How does a binder grip a surface made largely of small hydrocarbon side chains, with acidic residues and exposed backbone among them? Burying hydrocarbon pays, but burying a polar group without a partner costs. This is the problem a nanobody faces on the strands and loops of a THUMP-like domain-containing protein from Tessaracoccus. Every structure and change in binding described here is predicted, not measured.

The target: MDTVYATTFEVDEVLPYDVKVLRRWVADRGVGTLEIKKRAIDVDPAELRRKLRPKGLGAATLILARTLAGTVAIAARRVGR

The starting nanobody: QVQLVESGGGLVQAGGSLRLSCAASGSGIRVHYMGWYRQAPGKQRDFLAVIYSAGYTYYADSVKGRFTISRDNAKNTAYLQMNSLKVEDTAVYYCAALILNGTLRLYWGQGTQVTVSS

Predicted complex (target, then binder):
Amino acid sequence: MDTVYATTFEVDEVLPYDVKVLRRWVADRGVGTLEIKKRAIDVDPAELRRKLRPKGLGAATLILARTLAGTVAIAARRVGR
Amino acid sequence: QVQLVESGGGLVQAGGSLRLSCAASGSGIRVHYMGWYRQAPGKQRDFLAVIYSAGYTYYADSVKGRFTISRDNAKNTAYLQMNSLKVEDTAVYYCAALILNGTLRLYWGQGTQVTVSS
Repeated sequence: MDTVYATTFEVDEVLPYDVKVLRRWVADRGVGTLEIKKRAIDVDPAELRRKLRPKGLGAATLILARTLAGTVAIAARRVGR
Repeated sequence: QVQLVESGGGLVQAGGSLRLSCAASGSGIRVHYMGWYRQAPGKQRDFLAVIYSAGYTYYADSVKGRFTISRDNAKNTAYLQMNSLKVEDTAVYYCAALILNGTLRLYWGQGTQVTVSS
């Protein structure tokens, strides 16, 4: 018998997709465990994670998405159930 | 119900200034960014400027130095100060906002006409 669990996200804020902005955000929030998700965007998540230098004790998810104003990074938290 | 309302458009002489406002309203909304776009007759809608809730701003090259975007987070309102207006700035100006109200979505205002006369 299989049990299916769904994971949802709560949106904390929306940031411009700009490495300097995101690196500062990661540092200010003390993020160490960083998950990067994307849709139809030419970004290597592992390379971006290295550039953002996550070294803290916290966890966060960045979801990359295109808008009419360019690419944004949606800062979100996983909420399990 | 989420609404975006633009105001401040009108007729202005070339070289003049206008200030546009865009107010987002709705119960329990969080406005993450607000931006301005314009569409002249027969042309596509062009990006002008955007401001994020954290204060980051970006401008199209065509308006840098003449237009300034700002926001009042307490009022969920963005402003576009337009200086040194030219006849080619004549267009319908639209506000857009990325708003969380259960779901994160992009909303558009109805537009406000700006006409710059020589």

Numbering runs sequentially along each chain, without an antibody scheme. All changes are in the nanobody, and target residues are marked as such. Each candidate is compared with the parent sequence, the best design so far.

The first candidate combines His32Phe in CDR1 with Tyr52Phe in CDR2. His32 rests on target Glu13 and Val14, and Tyr52 on target Val14, Leu15, Pro16 and Val72. The model says the pair strengthens the interface, and this becomes the parent sequence. Phe32 adds target Val11, while Phe52 keeps the same neighbours. Less polar rings probably suit this hydrophobic stretch, though either change could be responsible.

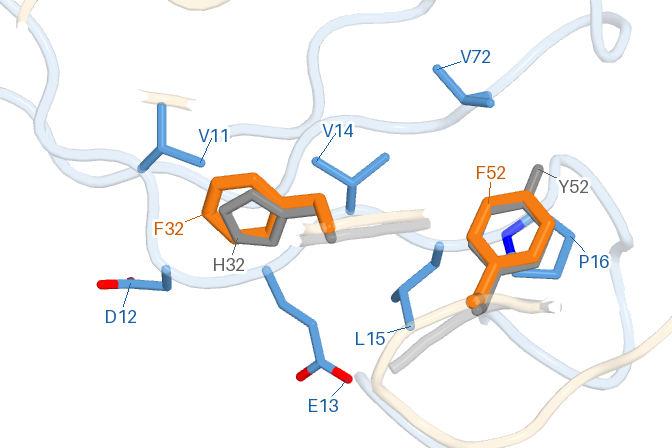
His32Phe and Tyr52Phe beside target Val11 to Pro16 and Val72, with old side chains gray, new ones orange and target residues blue. Only one of the repeated predictions is pictured each time, with dashes for its possible hydrogen bonds; some don't hold up in repeat predictions, and the text doesn't count them.

Next come Tyr33Phe, Phe52Leu and Leu104Phe. Tyr33 hydrogen-bonds to target Thr67 and touches target Ala69, Phe52 covers the patch around target Val14, and Leu104 in CDR3 meets target Ile74. Predicted recognition is far poorer. No reliable binding arrangement emerges, so the lost hydroxyl, lost ring and added bulk all remain suspects.

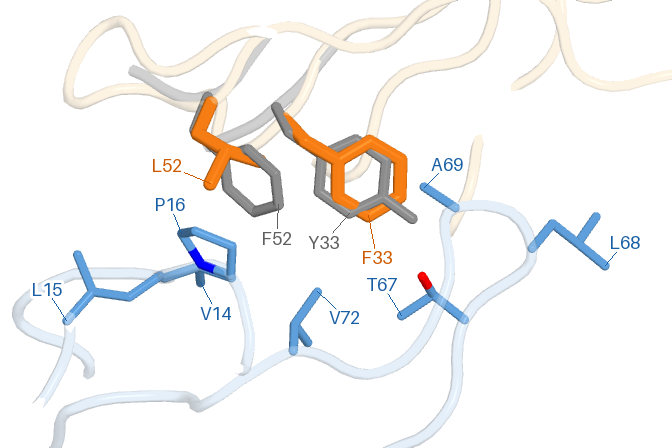
Tyr33Phe and Phe52Leu, laid onto the earlier pose, near target Val14, Pro16, Thr67 and Val72.

Arg30Leu, Leu98Arg and Leu104Ile alter an arginine bonded to the backbone of target Val11 and Asp12, and leucines touching target Val14 and Ile74. The nanobody is expected to bind far less tightly. The model cannot place it with confidence. Removing hydrogen-bond donors while putting charge against a valine is plausibly costly.

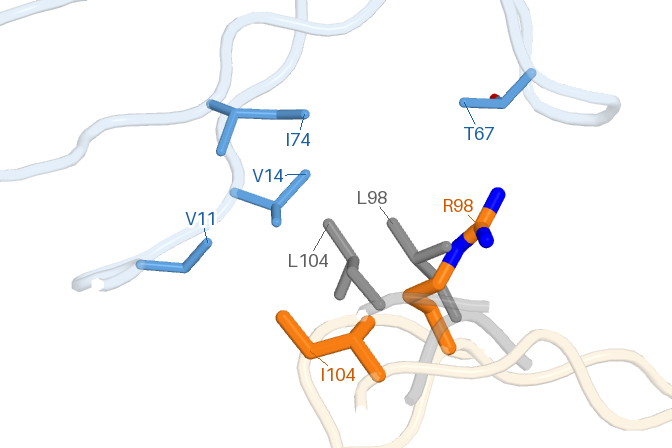
Leu98Arg and Leu104Ile with target Val11, Val14, Thr67 and Ile74.

Another candidate carries Tyr33Ile, Tyr56Phe and Asn101Arg. Tyr33 bonds to target Thr67, Tyr56 lies on target Pro16 and Val21, and Asn101 has no lasting partner. The modelled interface is better, and all three changes enter the parent sequence. Ile33 trades the hydrogen bond for packing against target Val14, Phe56 keeps its contacts, and Arg101 remains free. Extra hydrophobic burial may explain the gain.

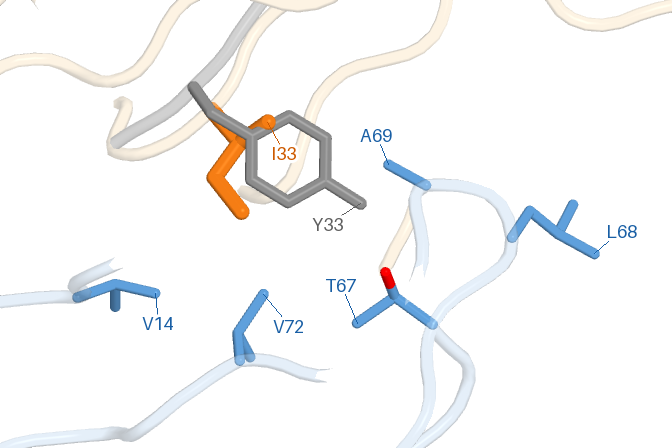
Tyr33Ile among target Val14, Thr67, Leu68, Ala69 and Val72.

Phe56Met, Leu98Ile and Leu104Tyr follow. Phe56 covers target Pro16 and Val21, Leu98 now touches target Met1 as well as Val14, and Leu104 meets target Ile74. The model says the interface weakens greatly. Without a trustworthy complex, we can only suspect that shape matters, since all three replacements remain largely hydrophobic.

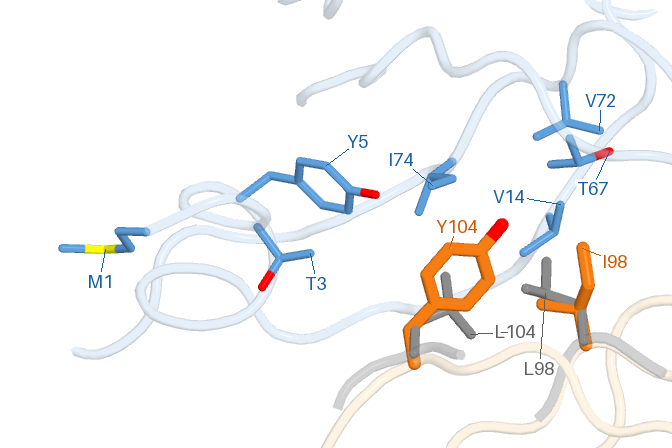
Leu98Ile and Leu104Tyr near target Met1, Val14 and Ile74.

Ile33Leu, Phe56Tyr and Leu104Arg change the residues on target Val14, on target Pro16 and Val21, and on target Ile74, respectively. Computed recognition is much poorer. Tyr56 adds target Leu15, but Leu33 only grazes target Val14 and Val72, and Arg104 only brushes target Val11 and Ile74. Looser packing at those two positions is the likely cost.

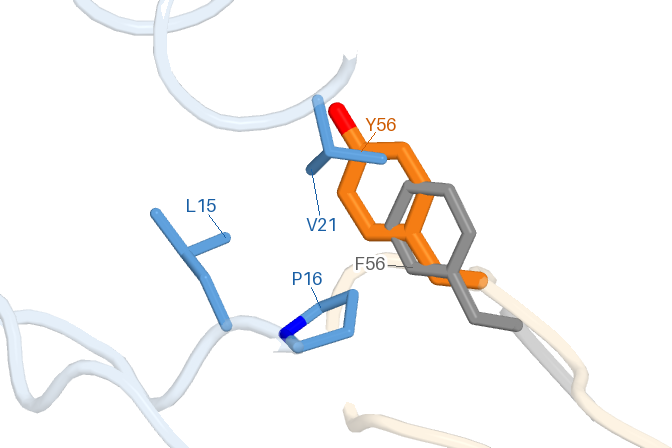
Phe56Tyr against target Leu15, Pro16 and Val21.

Now take Phe32Tyr, Arg105Gly and Leu106Ile. Phe32 spans target Val11, Glu13 and Val14, Arg105 skims target Met1, and Leu106 rests on target Leu68. This candidate is expected to bind about as tightly, and the parent sequence stays. Tyr32 keeps its packing and bonds to the backbone of target Val11, while Arg30 loses both its backbone bonds, so gain and loss may cancel. Gly105 has no steady contact, and Ile106 moves to target Thr67.

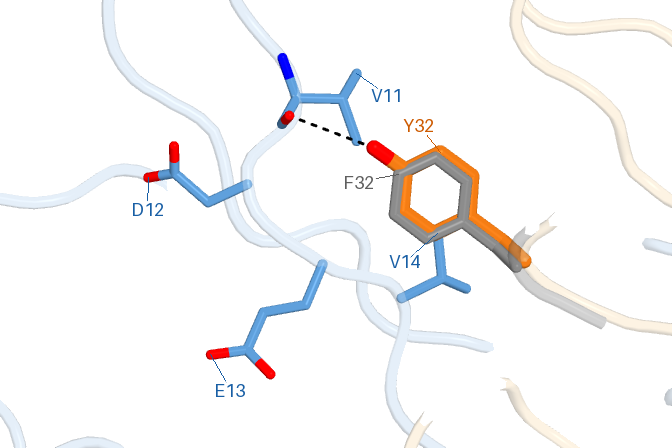
Phe32Tyr beside target Val11, Asp12, Glu13 and Val14.

Phe32Trp, Phe52Leu and Leu98Ile involve three residues that all touch target Val14. The modelled interface is far worse. No dependable placement is found, perhaps because a larger ring, a missing ring and a shifted branch cannot fit together around that valine.

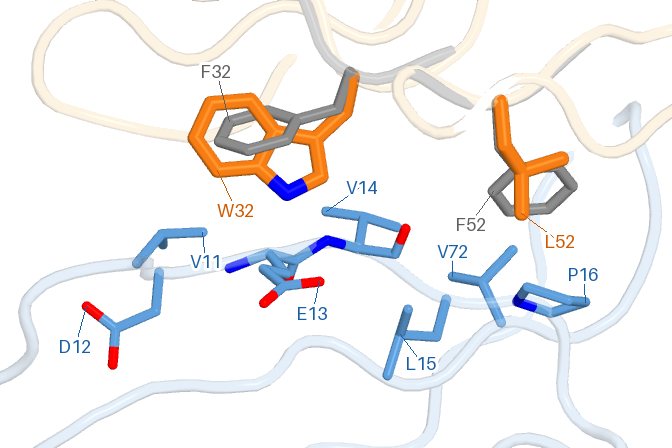
Phe32Trp and Phe52Leu, laid onto the earlier pose, along target Val11 to Pro16 and Val72.

Phe52His and Phe56Leu replace two rings that share target Pro16, and Leu106Phe replaces a contact with target Leu68. The model says these changes weaken the interface. Phe106 touches target Thr67 and Leu68, but His52 and Leu56 retain only target Pro16. Smaller side chains apparently leave the surrounding hydrophobic surface uncovered.

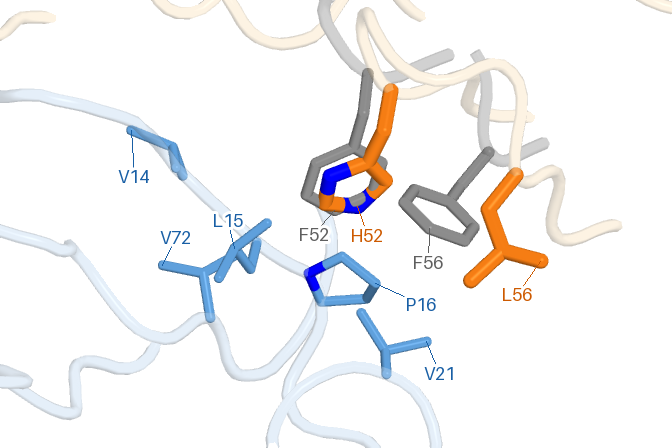
Phe52His and Phe56Leu with target Val14, Leu15, Pro16, Val21 and Val72.

Ile33Tyr and Phe52Tyr restore two starting residues, at positions that both currently touch target Val14. Predicted recognition is poorer. Tyr33 regains its bond to target Thr67, and Tyr52 keeps the same neighbours. Phe47 picks up target Ala69, while Leu106 loses target Leu68. That loss, or a hydroxyl at 52 near hydrocarbon, may be the cost.

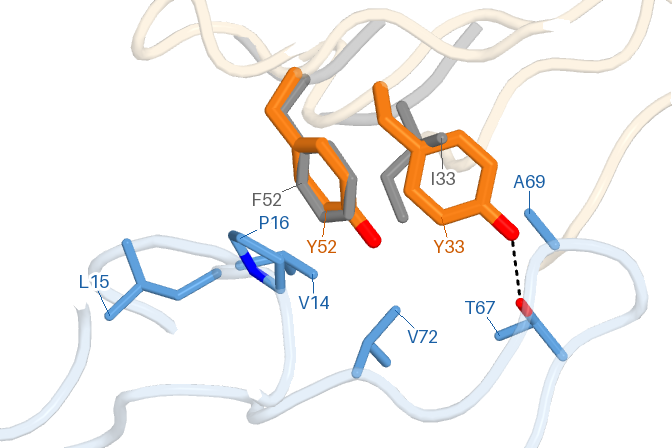
Ile33Tyr and Phe52Tyr near target Val14, Pro16, Thr67 and Val72.

Arg30His, Phe32Leu and Arg105Lys affect the bonds to target Val11 and Asp12, the ring on target Val11, Glu13 and Val14, and a faint contact with target Met1. Binding is expected to be far weaker. The complex is too uncertain to read, but shorter residues at 30 and 32 may fail to reach this strand.

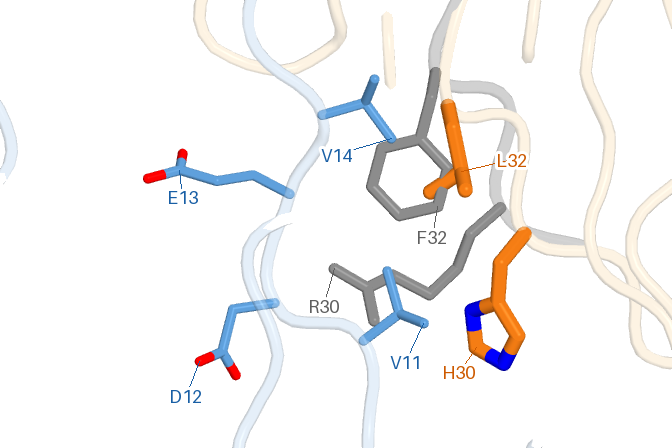
Arg30His and Phe32Leu along target Val11, Asp12, Glu13 and Val14.

Consider Arg30Thr, Phe56Tyr and Leu98Asp. Arg30 holds the target backbone, Phe56 covers target Pro16 and Val21, and Leu98 touches target Met1 and Val14. The computed interface is worse. Thr30 has no lasting contact, Tyr56 packs as before, and Asp98 turns to target Thr67 and Leu68, bonding to the latter's backbone. Leu104 loses target Ile74. New packing by Ile33, Val50 and Leu100 apparently cannot repay the losses.

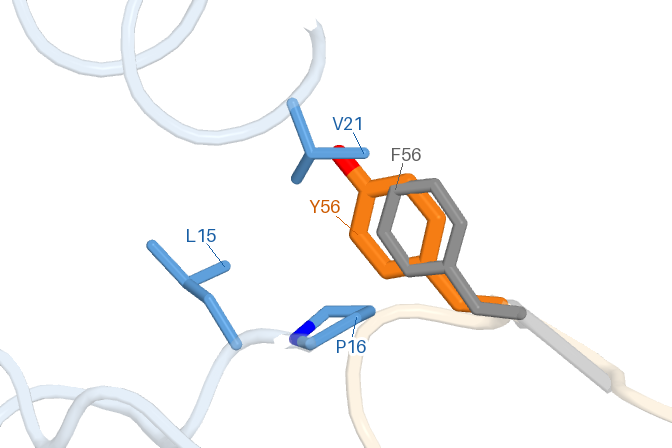
Phe56Tyr beside target Leu15, Pro16 and Val21.

Val50Asn, Phe56Leu and Leu104Asp alter contacts with target Ala69, with target Pro16 and Val21, and with target Ile74, respectively. The model says the interface weakens sharply. It finds no convincing complex, plausibly because two polar groups now face hydrocarbon and a ring is gone.

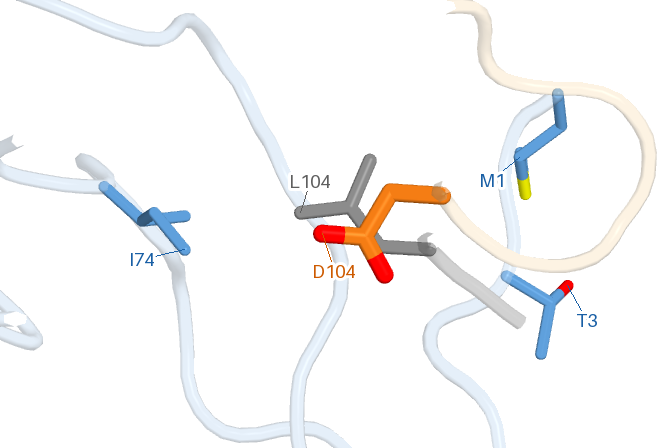
Leu104Asp near target Met1, Thr3 and Ile74.

Thr103Ile, Leu104Asp and Leu106Met all fall in CDR3. Thr103 grazes target Thr3 and Tyr5, while the leucines meet target Ile74 and Leu68. Predicted recognition is far poorer. The nanobody shifts, with Ile103 on target Arg39 and Ile74, Met106 on target Leu68, and Asp104 unpartnered. A carboxylate is probably a poor replacement for leucine against isoleucine.

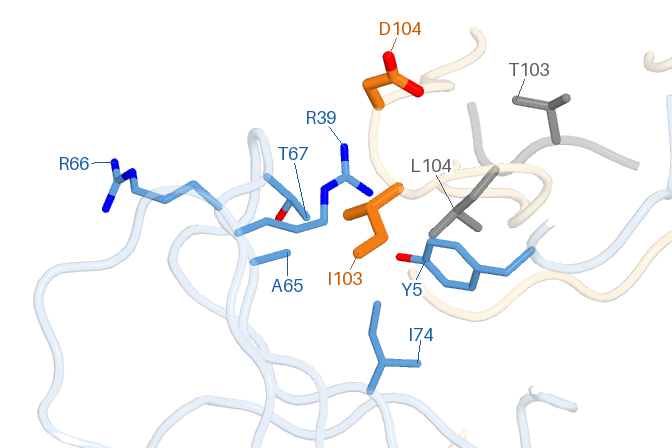
Thr103Ile and Leu104Asp, with the old binder laid onto the new pose, near target Tyr5, Arg39 and Ile74.

Val50Ile, Tyr58Asn and Leu106Met change residues touching target Ala69, Pro16 and Leu68, respectively. The nanobody is expected to bind about as tightly, and the parent sequence is kept. Ile50 stays on target Ala69, while Asn58 and Met106 make no steady contact. The original packing at 58 and 106 may therefore contribute little.

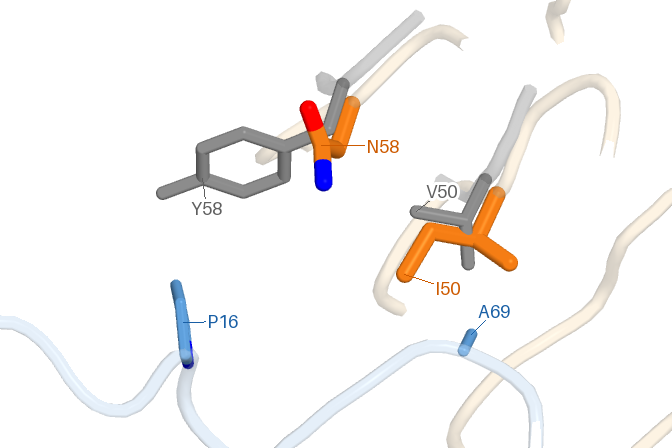
Val50Ile and Tyr58Asn with target Ala69 and Pro16.

Ile33Tyr, Phe56Tyr and Leu106Asp replace residues on target Val14, on target Pro16 and Val21, and on target Leu68, respectively. The modelled interface is better, and this becomes the parent sequence. Tyr33 bonds to target Thr67 and the backbone of target Leu68 and Ala69, and packs against target Thr67, Ala69 and Val72. Asp106 keeps target Leu68 and bonds to its backbone. Tyr56 packs as before, and Tyr58 gains a bond to target Asp18. This polar network probably drives the gain. Ile33Tyr fared worse alongside Phe52Tyr, so its value seems to depend on its companions.

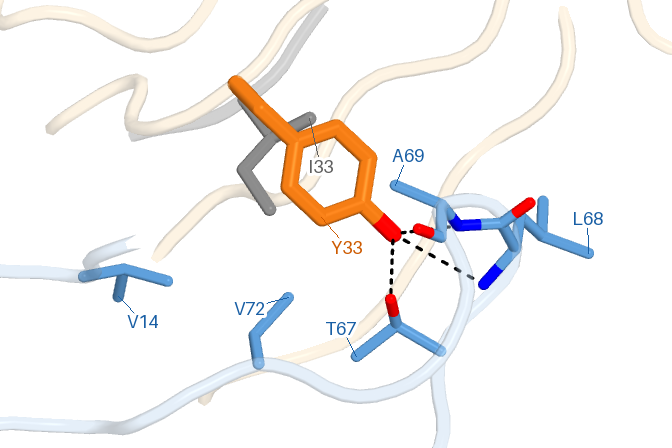
Ile33Tyr among target Val14, Thr67, Leu68, Ala69 and Val72.

That candidate is the best overall, with a confidently modelled interface and far better predicted binding than the start. Its net changes are His32Phe, Tyr52Phe, Asn101Arg and Leu106Asp.

The final nanobody: QVQLVESGGGLVQAGGSLRLSCAASGSGIRVFYMGWYRQAPGKQRDFLAVIFSAGYTYYADSVKGRFTISRDNAKNTAYLQMNSLKVEDTAVYYCAALILRGTLRDYWGQGTQVTVSS

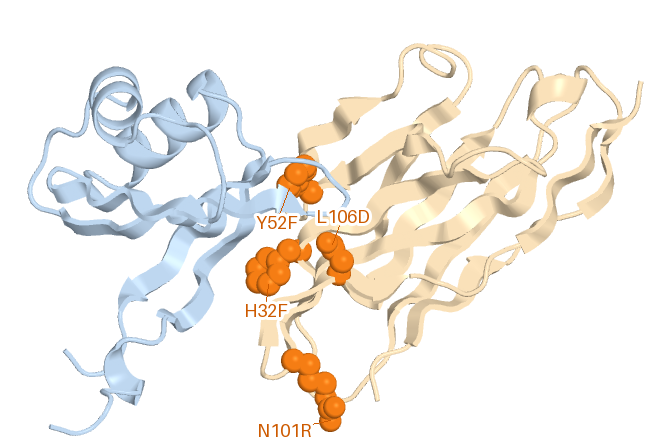
The final complex, with the target pale blue, the binder pale orange and side chains that differ from the start as orange spheres.

For this target, the predictions favor a hydrophobic centre with hydrogen bonds around it, although no change was tested alone. They favor Phe32 and Phe52 around target Val14, with tyrosine tolerable at 32, an aromatic ring at 56 over target Pro16 and Val21, and leucines at 98 and 104 against target Val14 and Ile74. For polar contacts, they favor Arg30 on the backbone of target Val11 and Asp12, and Tyr33 together with Asp106 at target Thr67 to Ala69, where framework Tyr37 and Trp108 also meet target Leu68. They argue against shortening Arg30, swapping the rings at 32, 52 or 56 for aliphatic chains, and charging or reshaping the leucines at 98 and 104.